# Mutations in a nanobody against a Fis-like protein

The starting design was a 121-residue nanobody that sat against a helix end and the adjoining loop of a putative Fis-like DNA-binding protein from Sutterellaceae. All complexes were modelled, and all binding outcomes were predicted from them, not measured.

Target: MVSDTIKKQEVMAENPLMMKPATIEQDESLEAAVLRNLQSYFKTLNGMRPQHELYPMVIQAVEKPLLEFVMKRTGHNKCAAAQLLGINRNTLHKKLQFYKLI

Starting design: QVQLVESGGGLVQAGGSLRLSCAASGFTGRIEWMHWYRQAPGKEREWVAAIESNGEETHYADSVKGRFTISRDNAKNTVYLQMNSLKPEDTAVYYCNVDVTGPNSGYKDYWGQGTQVTVSA

In silico complex, binder last:
Amino acid sequence: MVSDTIKKQEVMAENPLMMKPATIEQDESLEAAVLRNLQSYFKTLNGMRPQHELYPMVIQAVEKPLLEFVMKRTGHNKCAAAQLLGINRNTLHKKLQFYKLI
Amino acid sequence: QVQLVESGGGLVQAGGSLRLSCAASGFTGRIEWMHWYRQAPGKEREWVAAIESNGEETHYADSVKGRFTISRDNAKNTVYLQMNSLKPEDTAVYYCNVDVTGPNSGYKDYWGQGTQVTVSA
Repeated sequence: MVSDTIKKQEVMAENPLMMKPATIEQDESLEAAVLRNLQSYFKTLNGMRPQHELYPMVIQAVEKPLLEFVMKRTGHNKCAAAQLLGINRNTLHKKLQFYKLI
Repeated sequence: QVQLVESGGGLVQAGGSLRLSCAASGFTGRIEWMHWYRQAPGKEREWVAAIESNGEETHYADSVKGRFTISRDNAKNTVYLQMNSLKPEDTAVYYCNVDVTGPNSGYKDYWGQGTQVTVSA
């Protein structure tokens, strides 16, 4: 892990993967949905260089709705949500603050 | 046909109070959590409060703790949000949300149409 050179991440403004209308793809795996969305994103670039860092673009597009779903289903009980997510409560708290979900 | 009927919004001066209601009907499963959310113009929707429909557990966003109280009346399947010491930043459309589980529905949630709360300085 390159800890000394990693800049602090911030929520990506205008994340292209989070700004599209929702679509419903029956029986599509999450892996397939991510690849399909990335292919669509690169198609919109029409050969141009991406203007966004891909790692946070993809991770935030998946992680934010995951946290929202679990928090809602647990009534915003952080201990219950952390247990369901399989992460510790302090990690969950930091992620929730990062996405402004608290 | 699931229905959530919200009421109680309006215009109030800063420091005032309002009480929102959301009556839920038409569910075929068990209501798990009842929530209030709000959305100010140009902002993302944010969670405000939650109450466990079969228990006394409640949770609040930090921005409303001590000022807002969520409560319920299970005989009427109604959730309430008592909003005291209102501030201009509380201005938003307030949405009721209920989480339901059932054998044929799995986890599903439902949204009301919202009620406008406007707090003037």

Numbering is sequential along each chain, not by an antibody scheme. Residues named from K64 to N77 are the target's, and all others are the binder's.

Target K72 lay against binder H35, Y37, D99 and D109, with a salt bridge to D109. Target R73 paired with D99 and touched Y107. Binder W33, W47, A50, E57 and H59 covered the stretch from T74 to N77, while framework E44 formed a salt bridge with target K64.

## D99Y

After D to Y at position 99, the modelled interface was plausibly about as stable as before. Tyrosine still lay against target K72 and R73, but the R73 salt bridge became a hydrogen bond, and Y107 lost its contact with R73. The starting design remained the incumbent, the best design so far.

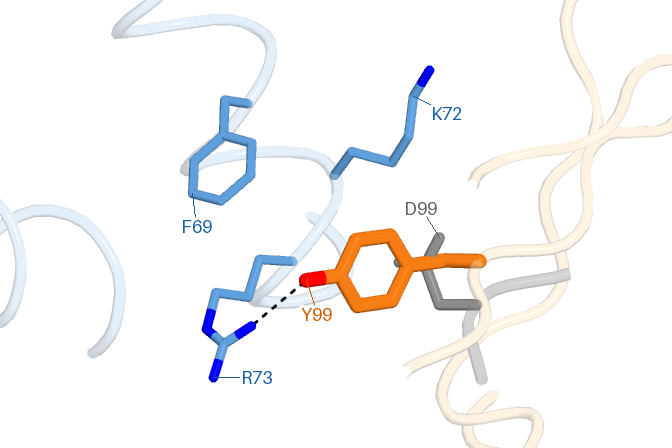
D99Y beside target F69, K72 and R73, with the old side chain gray, the new one orange and target residues blue. Here and below, any dashes link polar atoms that lie close in one sampled model; some don't hold up in repeat predictions, and the text doesn't count them.

## Y107F

Y to F at position 107 was predicted to roughly preserve binding. Without its hydroxyl, the ring kept target R73 and also reached F69, but the added contact brought no clear gain and the mutation was not retained.

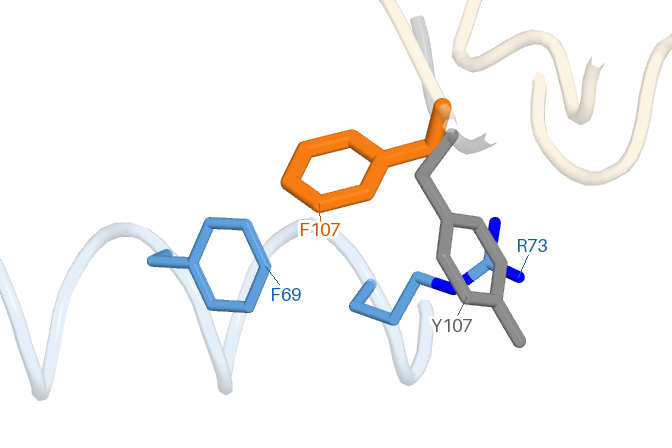
Y107F with target F69 and R73.

## A50R, D109Q

Introduced together, A to R at position 50 and D to Q at position 109 severely impaired predicted binding. The mutant could not be placed reliably. Arginine may have been too large for the space against target G75, and glutamine lacked the charge that had paired with K72.

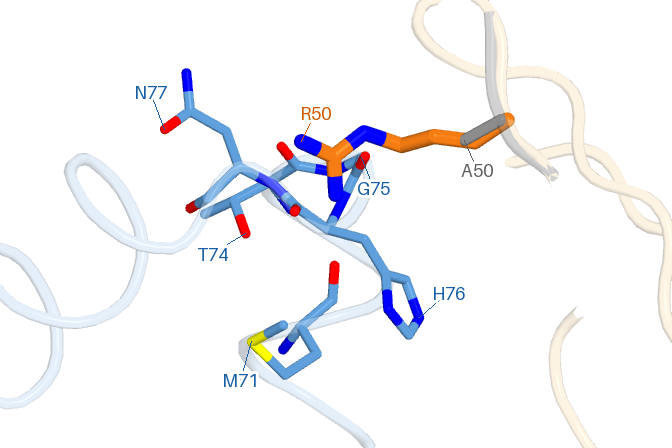
A50R laid onto the incumbent's pose, near target M71 and T74 to N77.

## A50L, K108R

The mutant with A to L at position 50 and K to R at position 108 was expected to bind far less avidly than the incumbent. Its pose was uncertain. K108 had only grazed target R73, so crowding at G75 again seemed plausible, although position 50 was not tested alone.

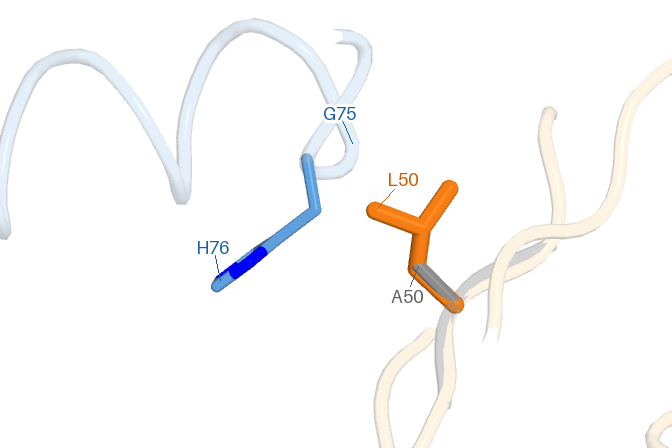
A50L laid onto the incumbent's pose, near target G75 and H76.

## E57A, H59T

With E to A at position 57 and H to T at position 59, the binder roughly matched the incumbent in predicted binding. Alanine gave up the hydrogen bond to target N77. Threonine exchanged histidine's packing along G75 to N77 for a hydrogen bond to the G75 backbone, which perhaps offset the losses. Neither mutation was kept.

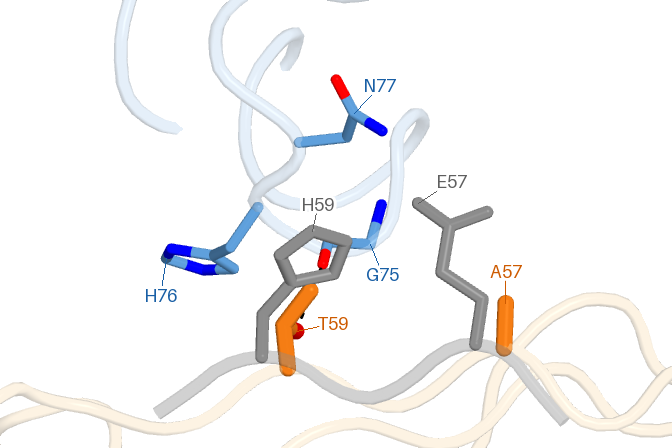
H59T and E57A with target G75, H76 and N77.

## H35E

On changing H to E at position 35, predicted affinity fell sharply. Histidine had rested on target K72 and hydrogen-bonded to its backbone, whereas glutamate gave no dependable pose. A negative charge near the lysine was apparently no substitute for the ring and its hydrogen bond.

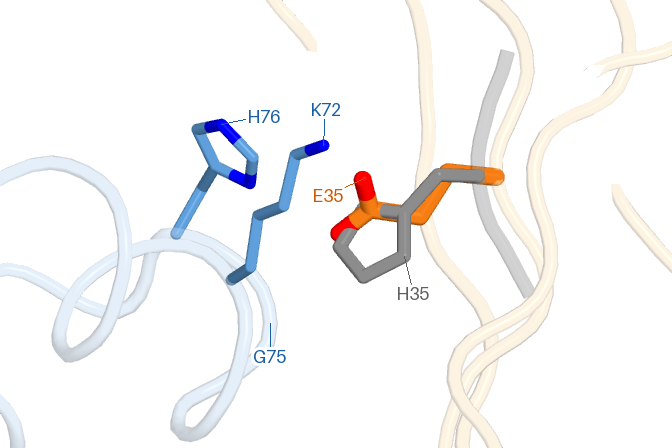
H35E with target K72, G75 and H76.

## W33S, D99W

After W to S at position 33 and D to W at position 99, the interface was predicted to be far less stable. No convincing complex emerged. The mutant lacked both the ring that had covered target T74 and G75 and the acid that had paired with R73.

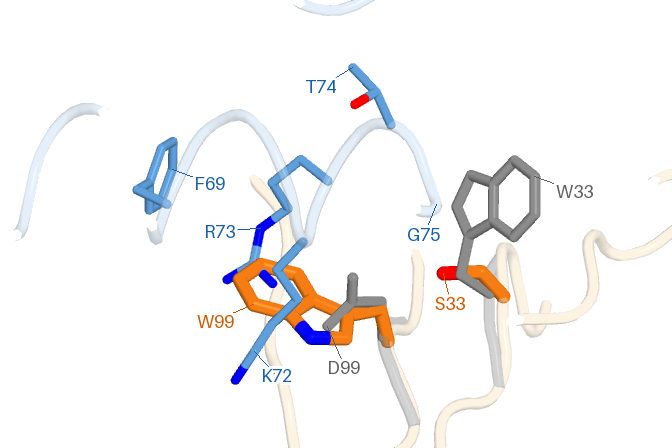
D99W and W33S laid onto the incumbent's pose, near target F69 and K72 to G75.

## N97S, Y107S

Engineered into the incumbent, N to S at position 97 and Y to S at position 107 tightened predicted binding. N97 had hardly reached target K72, but S97 hydrogen-bonded to it. S107 replaced tyrosine's packing on R73 with a hydrogen bond and also touched F69. Small hydroxyl groups seemed to suit these basic residues, and both mutations were carried forward.

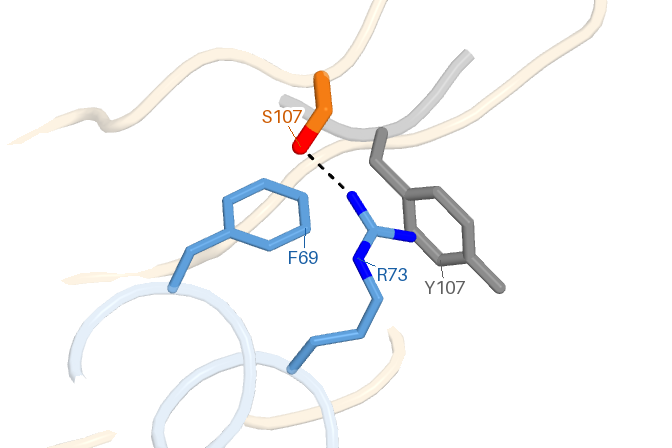
Y107S with target F69 and R73.

## D99L

When introduced into this binder, D to L at position 99 improved predicted binding. In the new incumbent, D99 had only brushed target K72 and R73. Leucine packed against both and against F69, probably because it suited the aromatic ring and the nonpolar stems of lysine and arginine. This mutant became the incumbent.

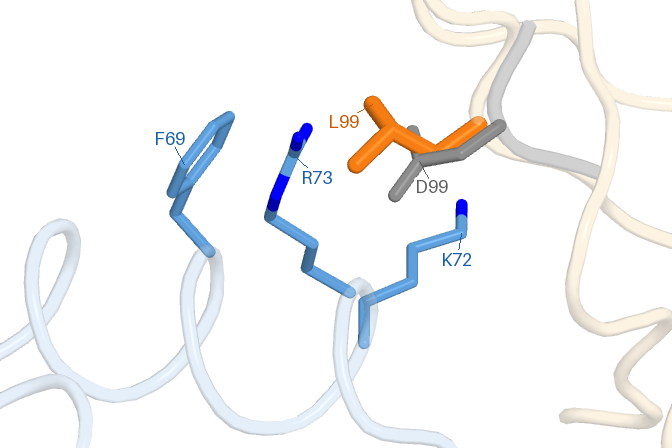
D99L with target F69, K72 and R73.

## A50V, E57D, L99Y, D109G

The mutant combining A to V at position 50, E to D at 57, L to Y at 99 and D to G at 109 was expected to bind far less avidly. With no reliable pose, the cause stayed unclear. It had lost the acid that paired with target K72, added bulk facing G75 and F69, and shortened the partner of N77.

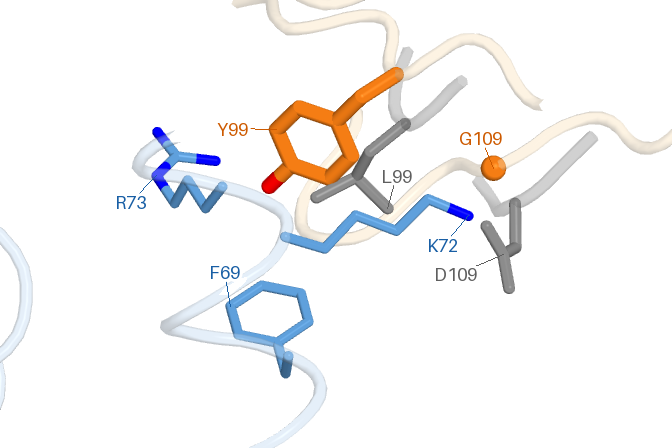
L99Y and D109G laid onto the incumbent's pose, near target F69, K72 and R73.

## H35N, A50S, S97Q, L99H

The binder with H to N at position 35, A to S at 50, S to Q at 97 and L to H at 99 was predicted to underperform the incumbent badly. Its placement was unresolved. Three of the replaced residues had contacted target K72, so the fit around that lysine may have been disrupted.

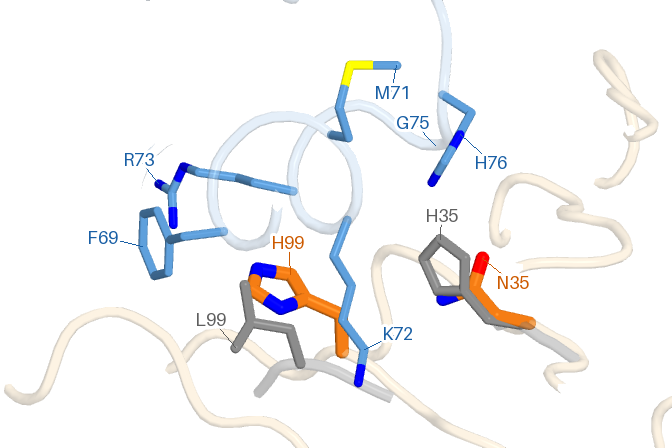
L99H and H35N laid onto the incumbent's pose, near target residues including F69, K72 and G75.

## H35Q, V98W

With H to Q at position 35 and V to W at position 98, computed affinity fell steeply. Glutamine kept the hydrogen bond to the target K72 backbone but lost histidine's packing on K72 and G75. V98 had scarcely met K72, and W98 made no lasting contact. L99 and S107 both lost F69, and new contacts from W33 to the R73 backbone and from D109 to K72 evidently did not compensate.

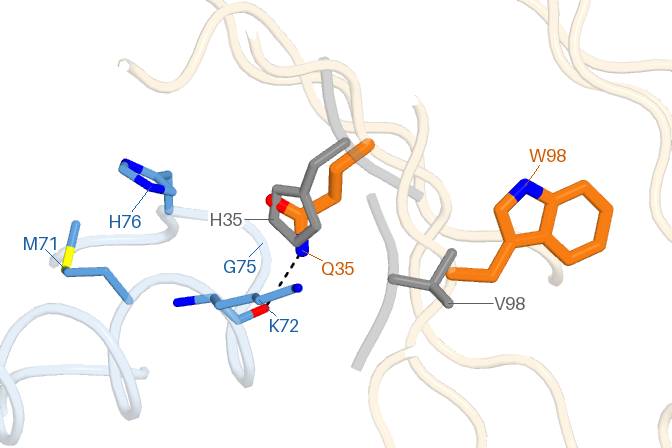
H35Q and V98W with target M71, K72, G75 and H76.

## W33F, H59N, V100E, S107F

After W to F at position 33, H to N at 59, V to E at 100 and S to F at 107, the modelled interface was plausibly more stable. F33 still covered target T74 and G75, and N59 traded packing on H76 and N77 for a hydrogen bond to the G75 backbone. F107 kept F69 but lost the bond to R73, while position 100 had no steady contact before or after. No single mutation could be credited, and all four entered the incumbent.

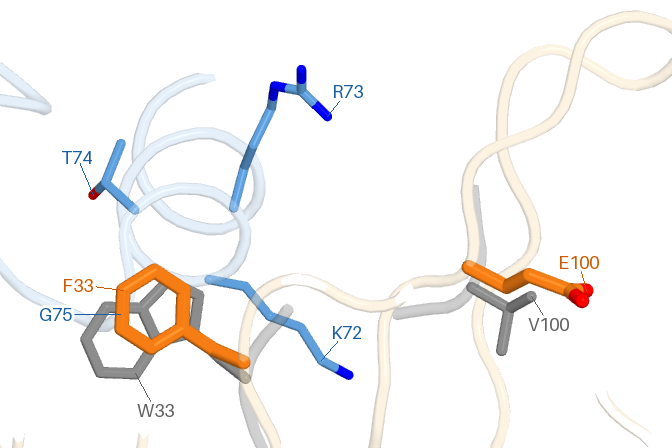
W33F and V100E with target K72 to G75.

## F33S, S97D, F107V, D109N

Together, F to S at position 33, S to D at 97, F to V at 107 and D to N at 109 greatly loosened predicted binding. The mutant had no trustworthy pose. It lacked the rings that had met target T74, G75 and F69, and two polar partners of K72 were altered.

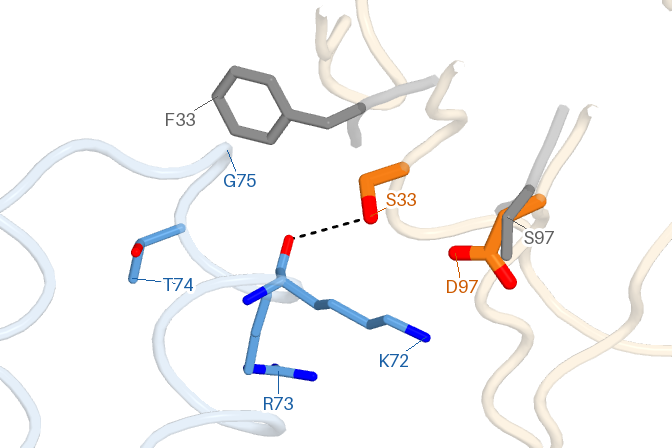
F33S and S97D with target K72 to G75.

## F33E, N59H, L99K, F107Y

Introducing F to E at position 33, N to H at 59, L to K at 99 and F to Y at 107 strongly impaired predicted binding. No clear pose was found. H59 and Y107 had been tolerated earlier, so the likelier problem was charge at two packing positions, including a lysine facing target K72 and R73.

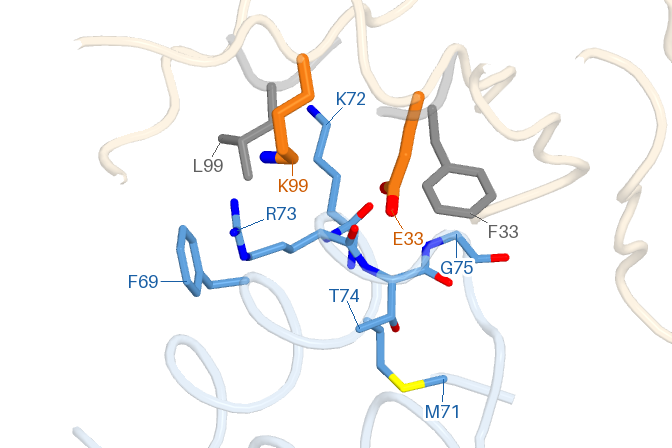
F33E and L99K laid onto the incumbent's pose, near target F69 and M71 to G75.

## L99S, Y110S

The mutant with L to S at position 99 and Y to S at position 110 was expected to bind less avidly than the incumbent. Leucine's packing on target F69, K72 and R73 shrank to a glancing touch on K72, while position 110 stayed marginal. That lost packing probably outweighed the packing gained by F107 on R73 and D109 on K72.

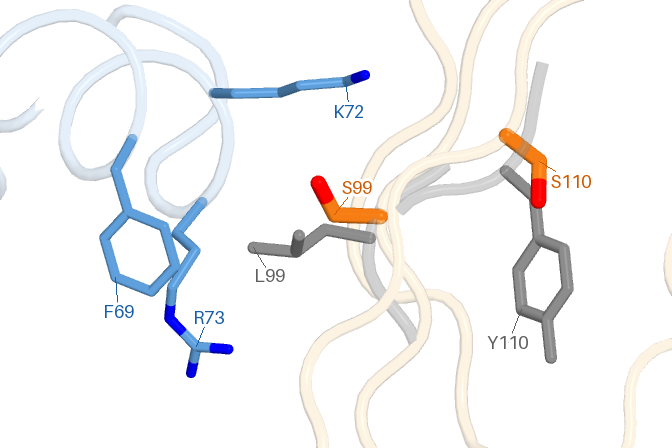
L99S and Y110S with target F69, K72 and R73.

## E57Q, S97A

The binder with E to Q at position 57 and S to A at position 97 fell far short of the incumbent in predicted binding. It could not be positioned with confidence. Alanine removed the hydroxyl that had bonded to target K72. This seemed the likelier cause, since an earlier mutant had tolerated losing the bond from E57 to N77.

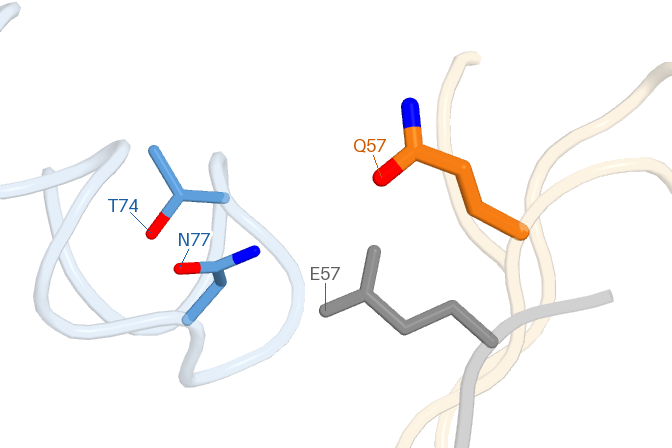
E57Q with target T74 and N77.

## F33Q, H35Q, L99Y, T101Y

The binder was modified by F to Q at position 33, H to Q at 35, L to Y at 99 and T to Y at 101, and its predicted affinity dropped heavily. The pose was unreliable. T101 had only skimmed target R73, but the other three residues had supplied much of the packing between F69 and G75.

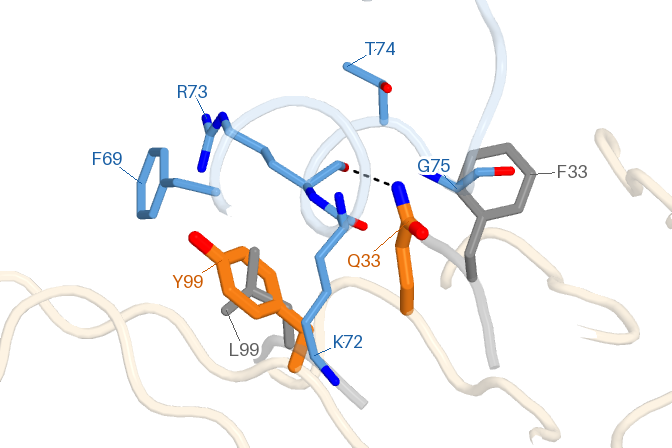
F33Q and L99Y with target F69 and K72 to G75.

## F33N

After F to N at position 33, the modelled interface was plausibly far less stable. Asparagine still touched target G75 and gained a hydrogen bond to the R73 backbone, but lost T74. The polar bond apparently could not replace a broad aromatic face.

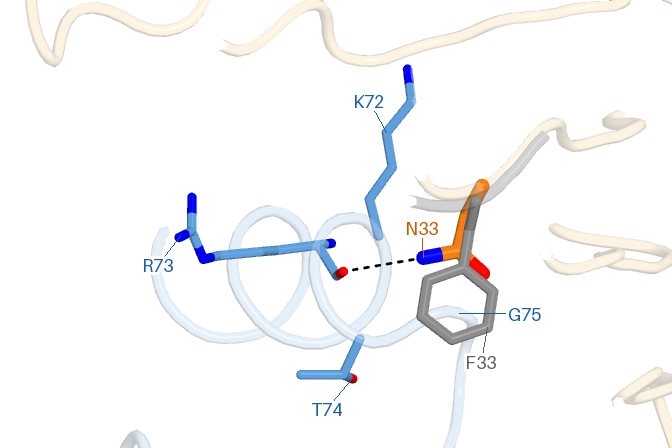
F33N with target K72 to G75.

## The final design and what the target favored

The best design overall carried W to F at position 33, H to N at 59, N to S at 97, D to L at 99, V to E at 100 and Y to F at 107. It was predicted to bind far better than the starting design, with moderate confidence in its modelled interface.

Final design: QVQLVESGGGLVQAGGSLRLSCAASGFTGRIEFMHWYRQAPGKEREWVAAIESNGEETNYADSVKGRFTISRDNAKNTVYLQMNSLKPEDTAVYYCSVLETGPNSGFKDYWGQGTQVTVSA

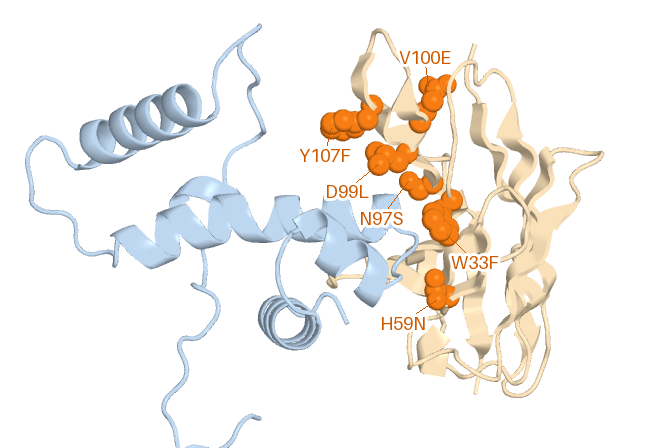
The final complex, with the target pale blue, the binder pale orange and side chains that differ from the start as orange spheres.

The predictions favored surrounding target K72 with histidine at binder position 35, serine at 97 and aspartate at 109, alongside framework Y37. They also favored an aromatic ring at 33 over T74 and G75, and leucine at 99 against F69, K72 and R73. Position 107 accepted serine or phenylalanine beside F69, and 57 and 59 allowed some variation along the target loop. Framework Y37, E44 and W47 made contacts but were never varied.

The clearest things to avoid were polar replacements for the ring at 33 and glutamate at 35. Mutants that enlarged A50, replaced S97 or L99, or removed the charge at 109 also fared poorly, though always with other mutations present. Despite the site's positive charge, the predictions favored close packing and a few well-placed polar bonds over simply adding acids.